Mutating a minibinder against membrane steroid-binding protein 1

The target is membrane steroid-binding protein 1 from Triticum urartu.

Target sequence: MGKLGELSEEELRQYDGSDRTKPLLMAIKGQIYDITRSRTYYGPGGPYAIFAGKDASRALAKMSFEPQDLTSDVSGLGPFELDALIDWEYKFVSRYNMVGTVKEDDSDERRRHKHIPMRPPRAVEAGHLCRSR

Starting binder: SFEEDQKRLIKELEELISTLKDLIKNGKGTAKVRTALSLAKVILSAVKKGDIDDAAPPIKMVRKMIQ

Predicted structure:
């Protein structure tokens, strides 16, 4: 839920900090965060600049700066990597405003039903809905 | 504490910057070394302003660039 609604990956890329009249945005697990206040880290020239305007879920889980890891695809990652991603997600939720979501690619049907919740691993059951206790 | 973590990160970054400047001074200022120095200075600036929670991973990246 956010002021920007749903953005395609192409639209999200326009918020990478190169246009100073736009907010700086980044996605984690398809949720878009306004990270403008941390422009020193995520803006042009910053150590995390590669993540700006992208979904960085896999990259954050792996602590990877490789371009191929700039994706929401977390398949094949182990429990420690997924726990690390959850920790990053909690930090972003506590620090930044959620302002929108990323449109899913229709050609990746497995991802359309996959949702990785912020909750600890015990809270997740198989299926496409996250159940809370 | 925040202040202890901030001081520790500042000291670590200042030592890293000193090492990188010495490499440049001694004729080993490759593009990679100069990029590492620029990044370390940006991280130090952020840490000094209190943005410390995200500093550790990019510090590791800078160290790896000069191995």
């Amino acid at each position: 839920m956010g002021k920007l609604g749903e953005l395609s990956e192409e639209e999200l890329r326009q918020y990478d900090g190169s246009d100073r009249t736009k907010p700086l945005l980044m996605a984690i697990k398809g949720q878009i965060y306004d990270i403008t206040r941390s422009r020193t880290y995520y803006g042009p020239g910053g150590p995390y600049a590669i993540f700006a305007g992208k979904d960085a879920s896999r990259a954050l889980a792996k602590m990877s700066f490789e371009p191929q890891d700039l994706t929401s695809d977390v398949s094949g990652l182990g429990p420690f990597e997924l726990d690390a991603l959850i920790d990053w997600e909690y930090k972003f939720v506590s620090r930044y405003n959620m302002v929108g979501t990323v449109k899913e690619d229709d050609s990746d049907e497995r991802r359309r039903h996959k949702h990785i919740p912020m909750r600890p691993p015990r809270a997740v059951e198989a299926g496409h809905l996250c159940r809370s206790r | 504490s925040f202040e202890e973590d901030q001081k520790r990160l500042i000291k670590e970054l200042e030592e890293l910057i000193s090492t990188l400047k010495d490499l440049i001074k001694n004729g080993k200022g490759t593009a990679k070394v100069r990029t590492a120095l620029s990044l370390a200075k940006v991280i130090l600036s952020a840490v000094k302003k209190g943005d410390i929670d995200d500093a550790a991973p990019p510090i590791k990246m800078v160290r790896k660039m000069i191995q």

All structures and binding effects here are predictions from computer-modelled interfaces, not measurements.

1. What happens when p.Leu39Gly removes a side chain in binder helix 2 that rests against target Pro47? Result: Predicted binding is reduced, and the starting design remains the template, the best design so far. No reliable binding pose emerges. This template may need the leucine's contact or its support of the helix.

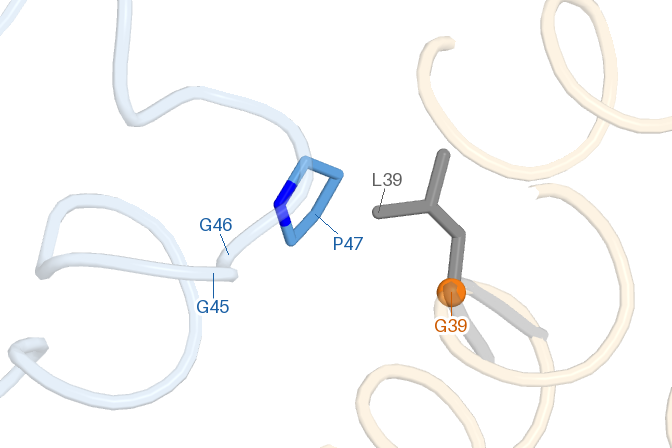
Mutation p.Leu39Gly, overlaid on the earlier pose near target Gly45, Gly46 and Pro47, with the old side chain gray, the new orange and target residues blue. Each close-up shows one of several predicted models, with close polar atoms joined by dashes; some don't hold up in repeat predictions, and the text doesn't count them.

2. Binder Ala46, in helix 2, lies against target Thr40 and Tyr41. How does p.Ala46Glu fare? Result: It is predicted to impair binding and is dropped. The binder cannot be placed with confidence, perhaps because a long, charged side chain fits poorly so close to the tyrosine ring.

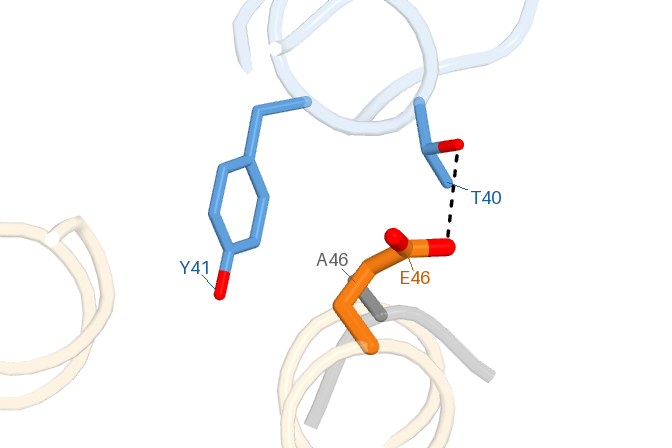
Mutation p.Ala46Glu beside target Thr40 and Tyr41.

3. What does p.Pro58Ile do in helix 3, where the proline touches target Pro47 and Tyr48? Result: Predicted binding is essentially unchanged, so the template stays. Ile58 keeps both contacts, reaches target Phe65 and makes a backbone hydrogen bond to Tyr48, yet these additions bring no clear benefit.

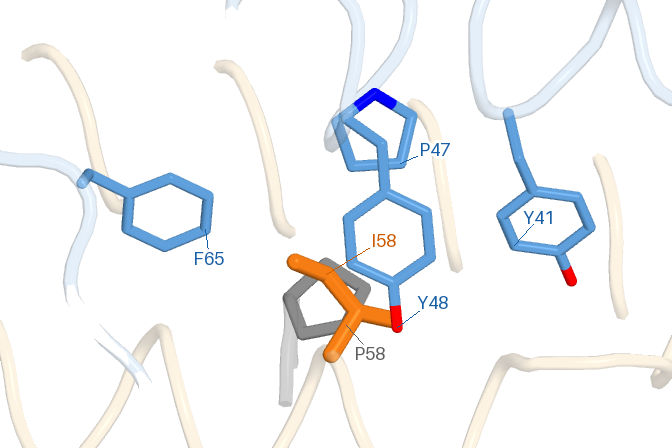
Mutation p.Pro58Ile among target Tyr41, Pro47, Tyr48 and Phe65.

4. Binder Val47, in helix 2, only grazes target Tyr41. What follows from p.Val47Ile? Result: Predicted binding is reduced, and valine stays. The model finds no convincing pose, which so marginal a contact does not explain.

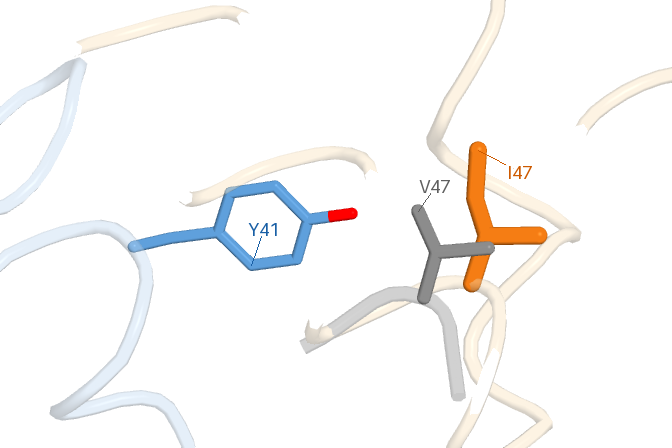
Mutation p.Val47Ile near target Tyr41.

5. Binder Ile43, in helix 2, touches target Pro47, while binder Pro58 meets target Pro47 and Tyr48. What if p.Ile43Met and p.Pro58Phe come together? Result: Predicted binding is improved, and both enter the template. The old contacts persist, Met43 adds target Tyr41, and Phe58 adds target Phe65 and a backbone hydrogen bond to Tyr48. Binder Met61 also reaches target Phe51. Larger nonpolar side chains probably fill this aromatic surface better, though neither mutation can be credited alone.

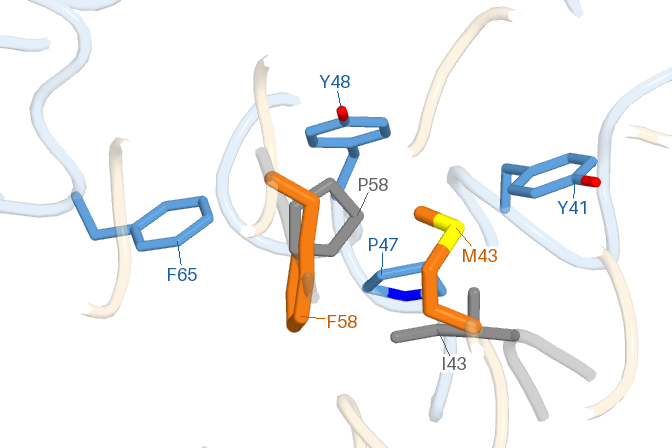
Mutations p.Ile43Met and p.Pro58Phe with target Tyr41, Pro47, Tyr48 and Phe65.

6. In helix 3, binder Lys60 leans on target Met63. What is the effect of p.Lys60Ile? Result: Predicted binding is greatly improved, and this becomes the template. Ile60 still touches Met63, while binder Met61 gains target Tyr48 and Trp88, and binder Val62 gains target Phe65. An uncharged, nonpolar neighbour likely suits the target methionine and helps the helix settle.

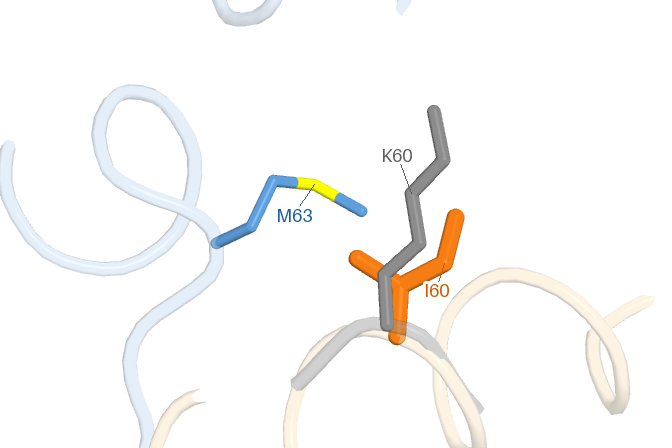
Mutation p.Lys60Ile against target Met63.

7. Binder loop residue Asp51 touches and hydrogen-bonds to target Tyr41, which Ile52 in binder helix 3 merely brushes. How do p.Asp51Gly and p.Ile52Val fare? Result: Predicted binding is about the same, and neither is kept. Gly51 retains only the backbone hydrogen bond and Val52 stays peripheral, suggesting that the aspartate side chain is dispensable.

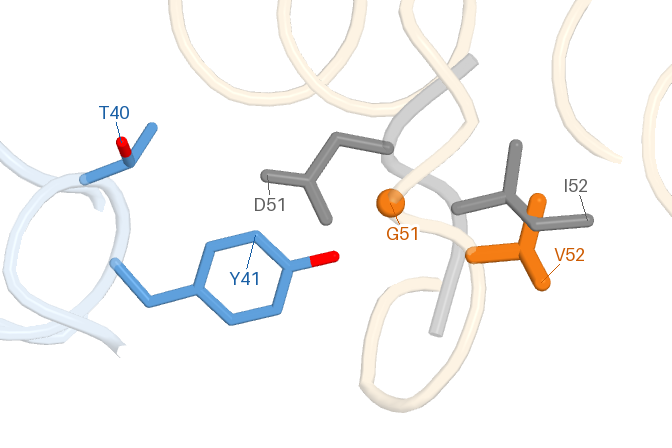
Mutations p.Asp51Gly and p.Ile52Val near target Thr40 and Tyr41.

8. In helix 3, binder Pro57 contacts target Met63 and Trp88, and binder Met65 contacts target Phe65. What do p.Pro57Met and p.Met65Tyr do? Result: The pair is predicted to impair binding severely and is discarded. Both positions keep their partners, but binder Met61 loses target Tyr48 and Trp88, and binder Asp54 loses target Tyr41. Extra bulk at either site may disturb the helix's fit.

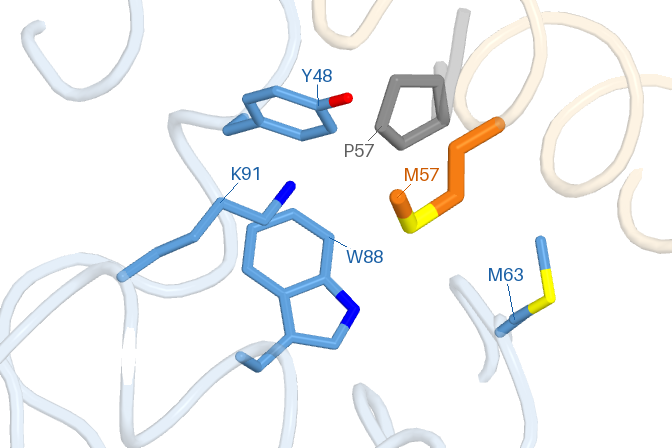
Mutation p.Pro57Met among target Tyr48, Met63, Trp88 and Lys91.

9. Binder Asp51 bonds to target Tyr41, and binder Phe58 nestles among target Pro47, Tyr48 and Phe65. What about p.Asp51Asn with p.Phe58Tyr? Result: Predicted binding is reduced, so the template stands. Tyr58 keeps the same partners, but Asn51 lacks one hydrogen bond to Tyr41, and binder Val62 loses target Phe65. Since step 7 tolerates losing that bond, a poorly accommodated hydroxyl is the likelier cause, though it is not tested alone.

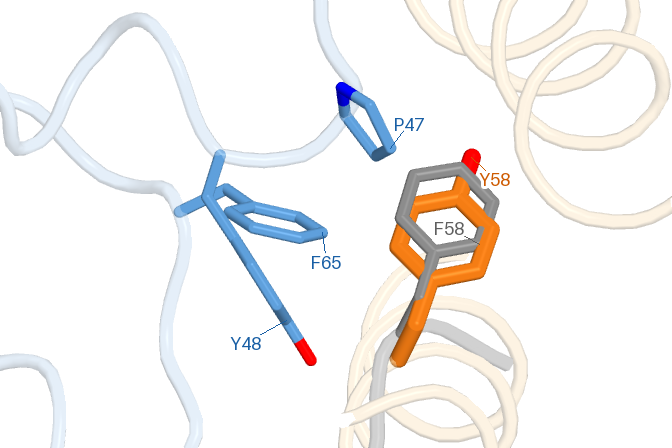
Mutation p.Phe58Tyr with target Pro47, Tyr48 and Phe65.

10. Binder Val42, in helix 2, now sits against target Pro47. What comes of p.Val42Met? Result: Predicted binding is sharply reduced, and valine is retained. Met42 meets target Thr40 and Gly46 instead, and binder Met61 loses target Trp88. The site seems to suit a compact side chain.

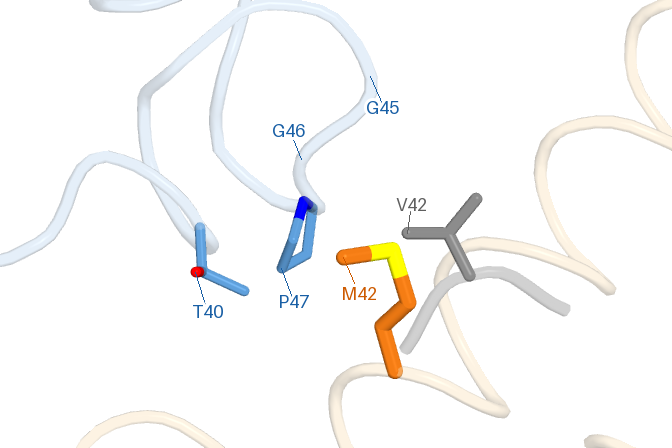
Mutation p.Val42Met beside target Thr40, Gly45, Gly46 and Pro47.

11. Binder Lys32, in helix 2, forms a salt bridge with target Glu66, and binder Ile60 touches target Met63. What do p.Lys32Arg and p.Ile60Val change? Result: Predicted binding is effectively unchanged, and neither is adopted. Both interactions survive, probably because the mutations preserve positive charge and branched nonpolar character, respectively.

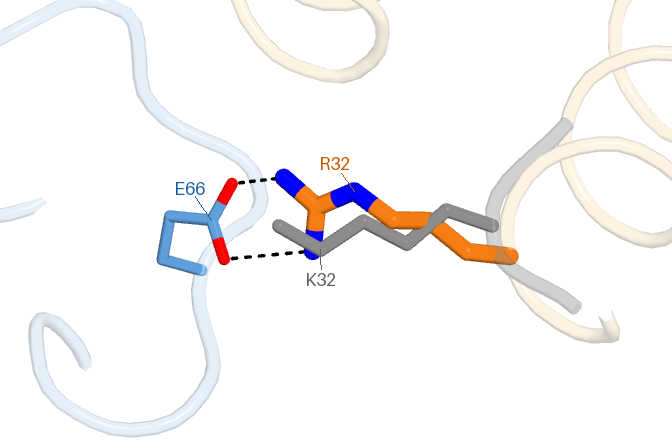
Mutation p.Lys32Arg near target Glu66.

12. Binder Asp54, in helix 3, touches target Tyr41 and Tyr48, makes a backbone hydrogen bond to the latter, and forms salt bridges with target Lys91 and Arg95. How does p.Asp54Glu fare? Result: It is predicted to improve binding and joins the template. In a shifted pose, Glu54 keeps the Arg95 bridge, loses the Lys91 bridge and hydrogen-bonds to target Ser38. Binder Ala46 gains target Tyr41, while binder Met43 and Phe58 leave target Pro47. Longer reach may help in this setting, but the rearrangement obscures the cause.

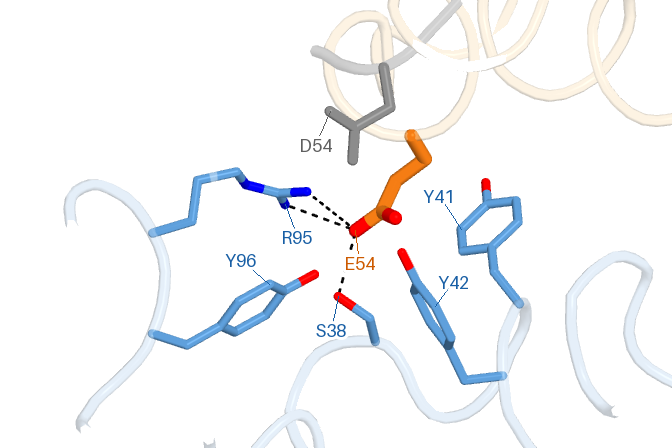
Mutation p.Asp54Glu, with the old binder overlaid on the new pose, near target Ser38, Tyr41 and Arg95.

13. Binder Leu39 now touches target Pro47 and Phe65. What does p.Leu39Lys do? Result: Predicted binding is roughly unchanged, leaving the template in place. The pose moves, and Lys39 lies along target Gly46 and Pro47, hydrogen-bonding to the Gly46 backbone. Binder Met43 regains target Pro47 while binder Glu54 loses target Ser38, so gains and losses may cancel.

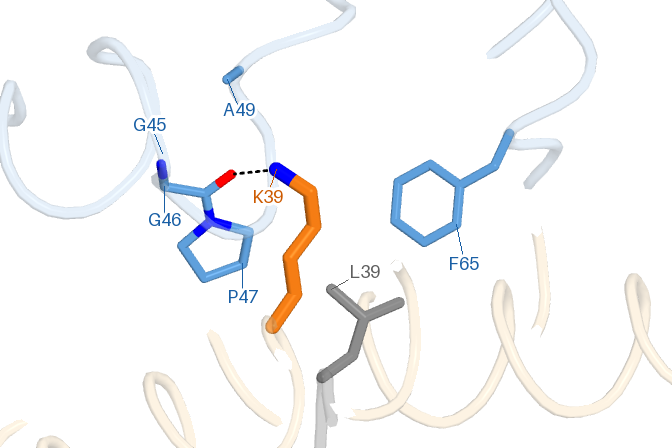
Mutation p.Leu39Lys near target Gly46, Pro47 and Phe65.

14. Binder Arg8, in helix 1, has no lasting target contact, whereas binder Pro57 touches target Trp88 and Lys91. What follows from p.Arg8Val with p.Pro57Asp? Result: Predicted binding is strongly reduced, and both are dropped. Val8 stays out of contact, while Asp57 keeps Trp88 and forms a salt bridge with Lys91. The pose shifts, costing binder Val42, Met43 and Ala46 their respective contacts with target Pro47, Tyr48 and Tyr41. Charge beside the tryptophan may be unfavorable, though an effect of Val8 cannot be excluded.

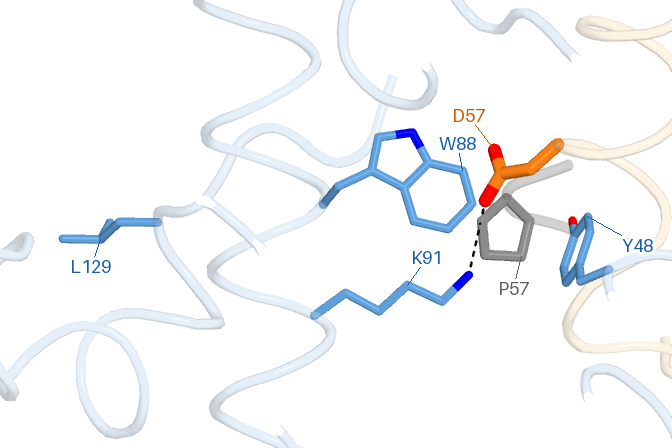
Mutation p.Pro57Asp among target Tyr48, Trp88 and Lys91.

15. In helix 3, binder Asp53 touches target Arg95, and binder Glu54 engages target Ser38, Tyr41, Tyr48 and Arg95. What happens with p.Asp53Glu and p.Glu54Lys? Result: Together they are predicted to impair binding greatly, and neither is kept. No dependable pose is found. Repulsion between Lys54 and target Lys91 and Arg95 is plausible, although this step does not separate the mutations.

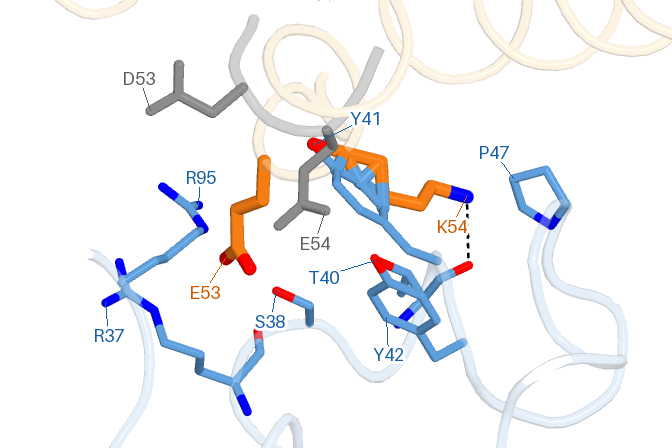
Mutations p.Asp53Glu and p.Glu54Lys near target Ser38, Tyr41 and Arg95.

16. Binder Leu39 contacts target Pro47 and Phe65, and binder Glu54 bonds to target Ser38, Tyr48 and Arg95. How do p.Leu39Gly and p.Glu54Asp fare? Result: Predicted binding is improved, and both are kept. The pose shifts, with Gly39 just skimming the target's Gly45 to Pro47 loop and Asp54 bridging target Lys91 and Arg95. Binder Met43 regains target Tyr41 and Pro47. Only Gly39 distinguishes this design from the template made in step 6, so glycine appears helpful here, unlike in step 1. Perhaps firmer anchoring elsewhere lets a small residue ease the fit.

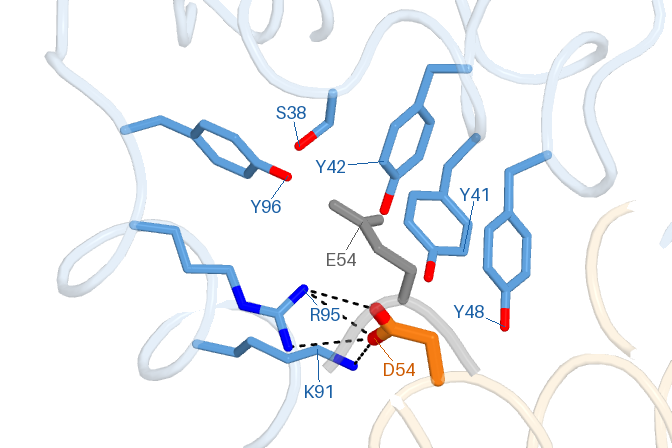
Mutation p.Glu54Asp among target Tyr41, Tyr48, Lys91 and Arg95.

The best design comes from step 16. It carries p.Leu39Gly, p.Ile43Met, p.Pro58Phe and p.Lys60Ile, has a confidently modelled interface, and shows greatly improved predicted binding over the start.

Final binder: SFEEDQKRLIKELEELISTLKDLIKNGKGTAKVRTALSGAKVMLSAVKKGDIDDAAPFIIMVRKMIQ

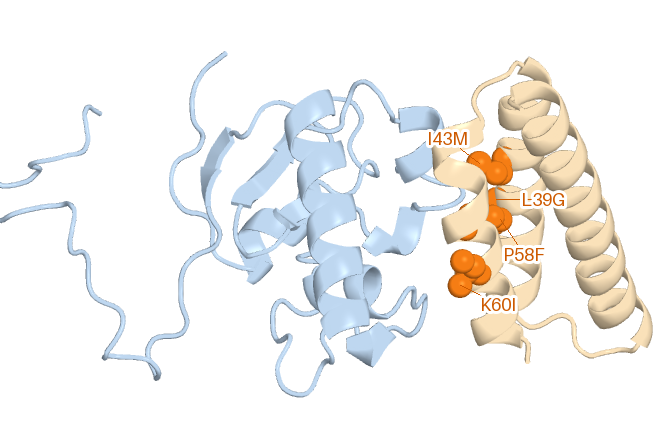
The final complex, with the target pale blue, the binder pale orange and side chains that differ from the start as orange spheres.

The predictions favor a nonpolar binder face covering target Tyr41, Pro47, Tyr48, Met63, Phe65 and Trp88. On the binder, that means Met43 together with Phe58, a branched nonpolar residue at 60, a well-seated Met61, and compact residues at 42, 46 and 57. They also favor an acid at 54 facing target Lys91 and Arg95, while either lysine or arginine at 32 can pair with target Glu66. The choice at binder position 39 depends on the rest of the interface.

On the binder, the predictions argue against extra bulk at 42 or 47 and glutamate at 46. Less certainly, because the evidence comes from paired mutations, they disfavor methionine or aspartate at 57, tyrosine at 58 or 65, and positive charge at 54.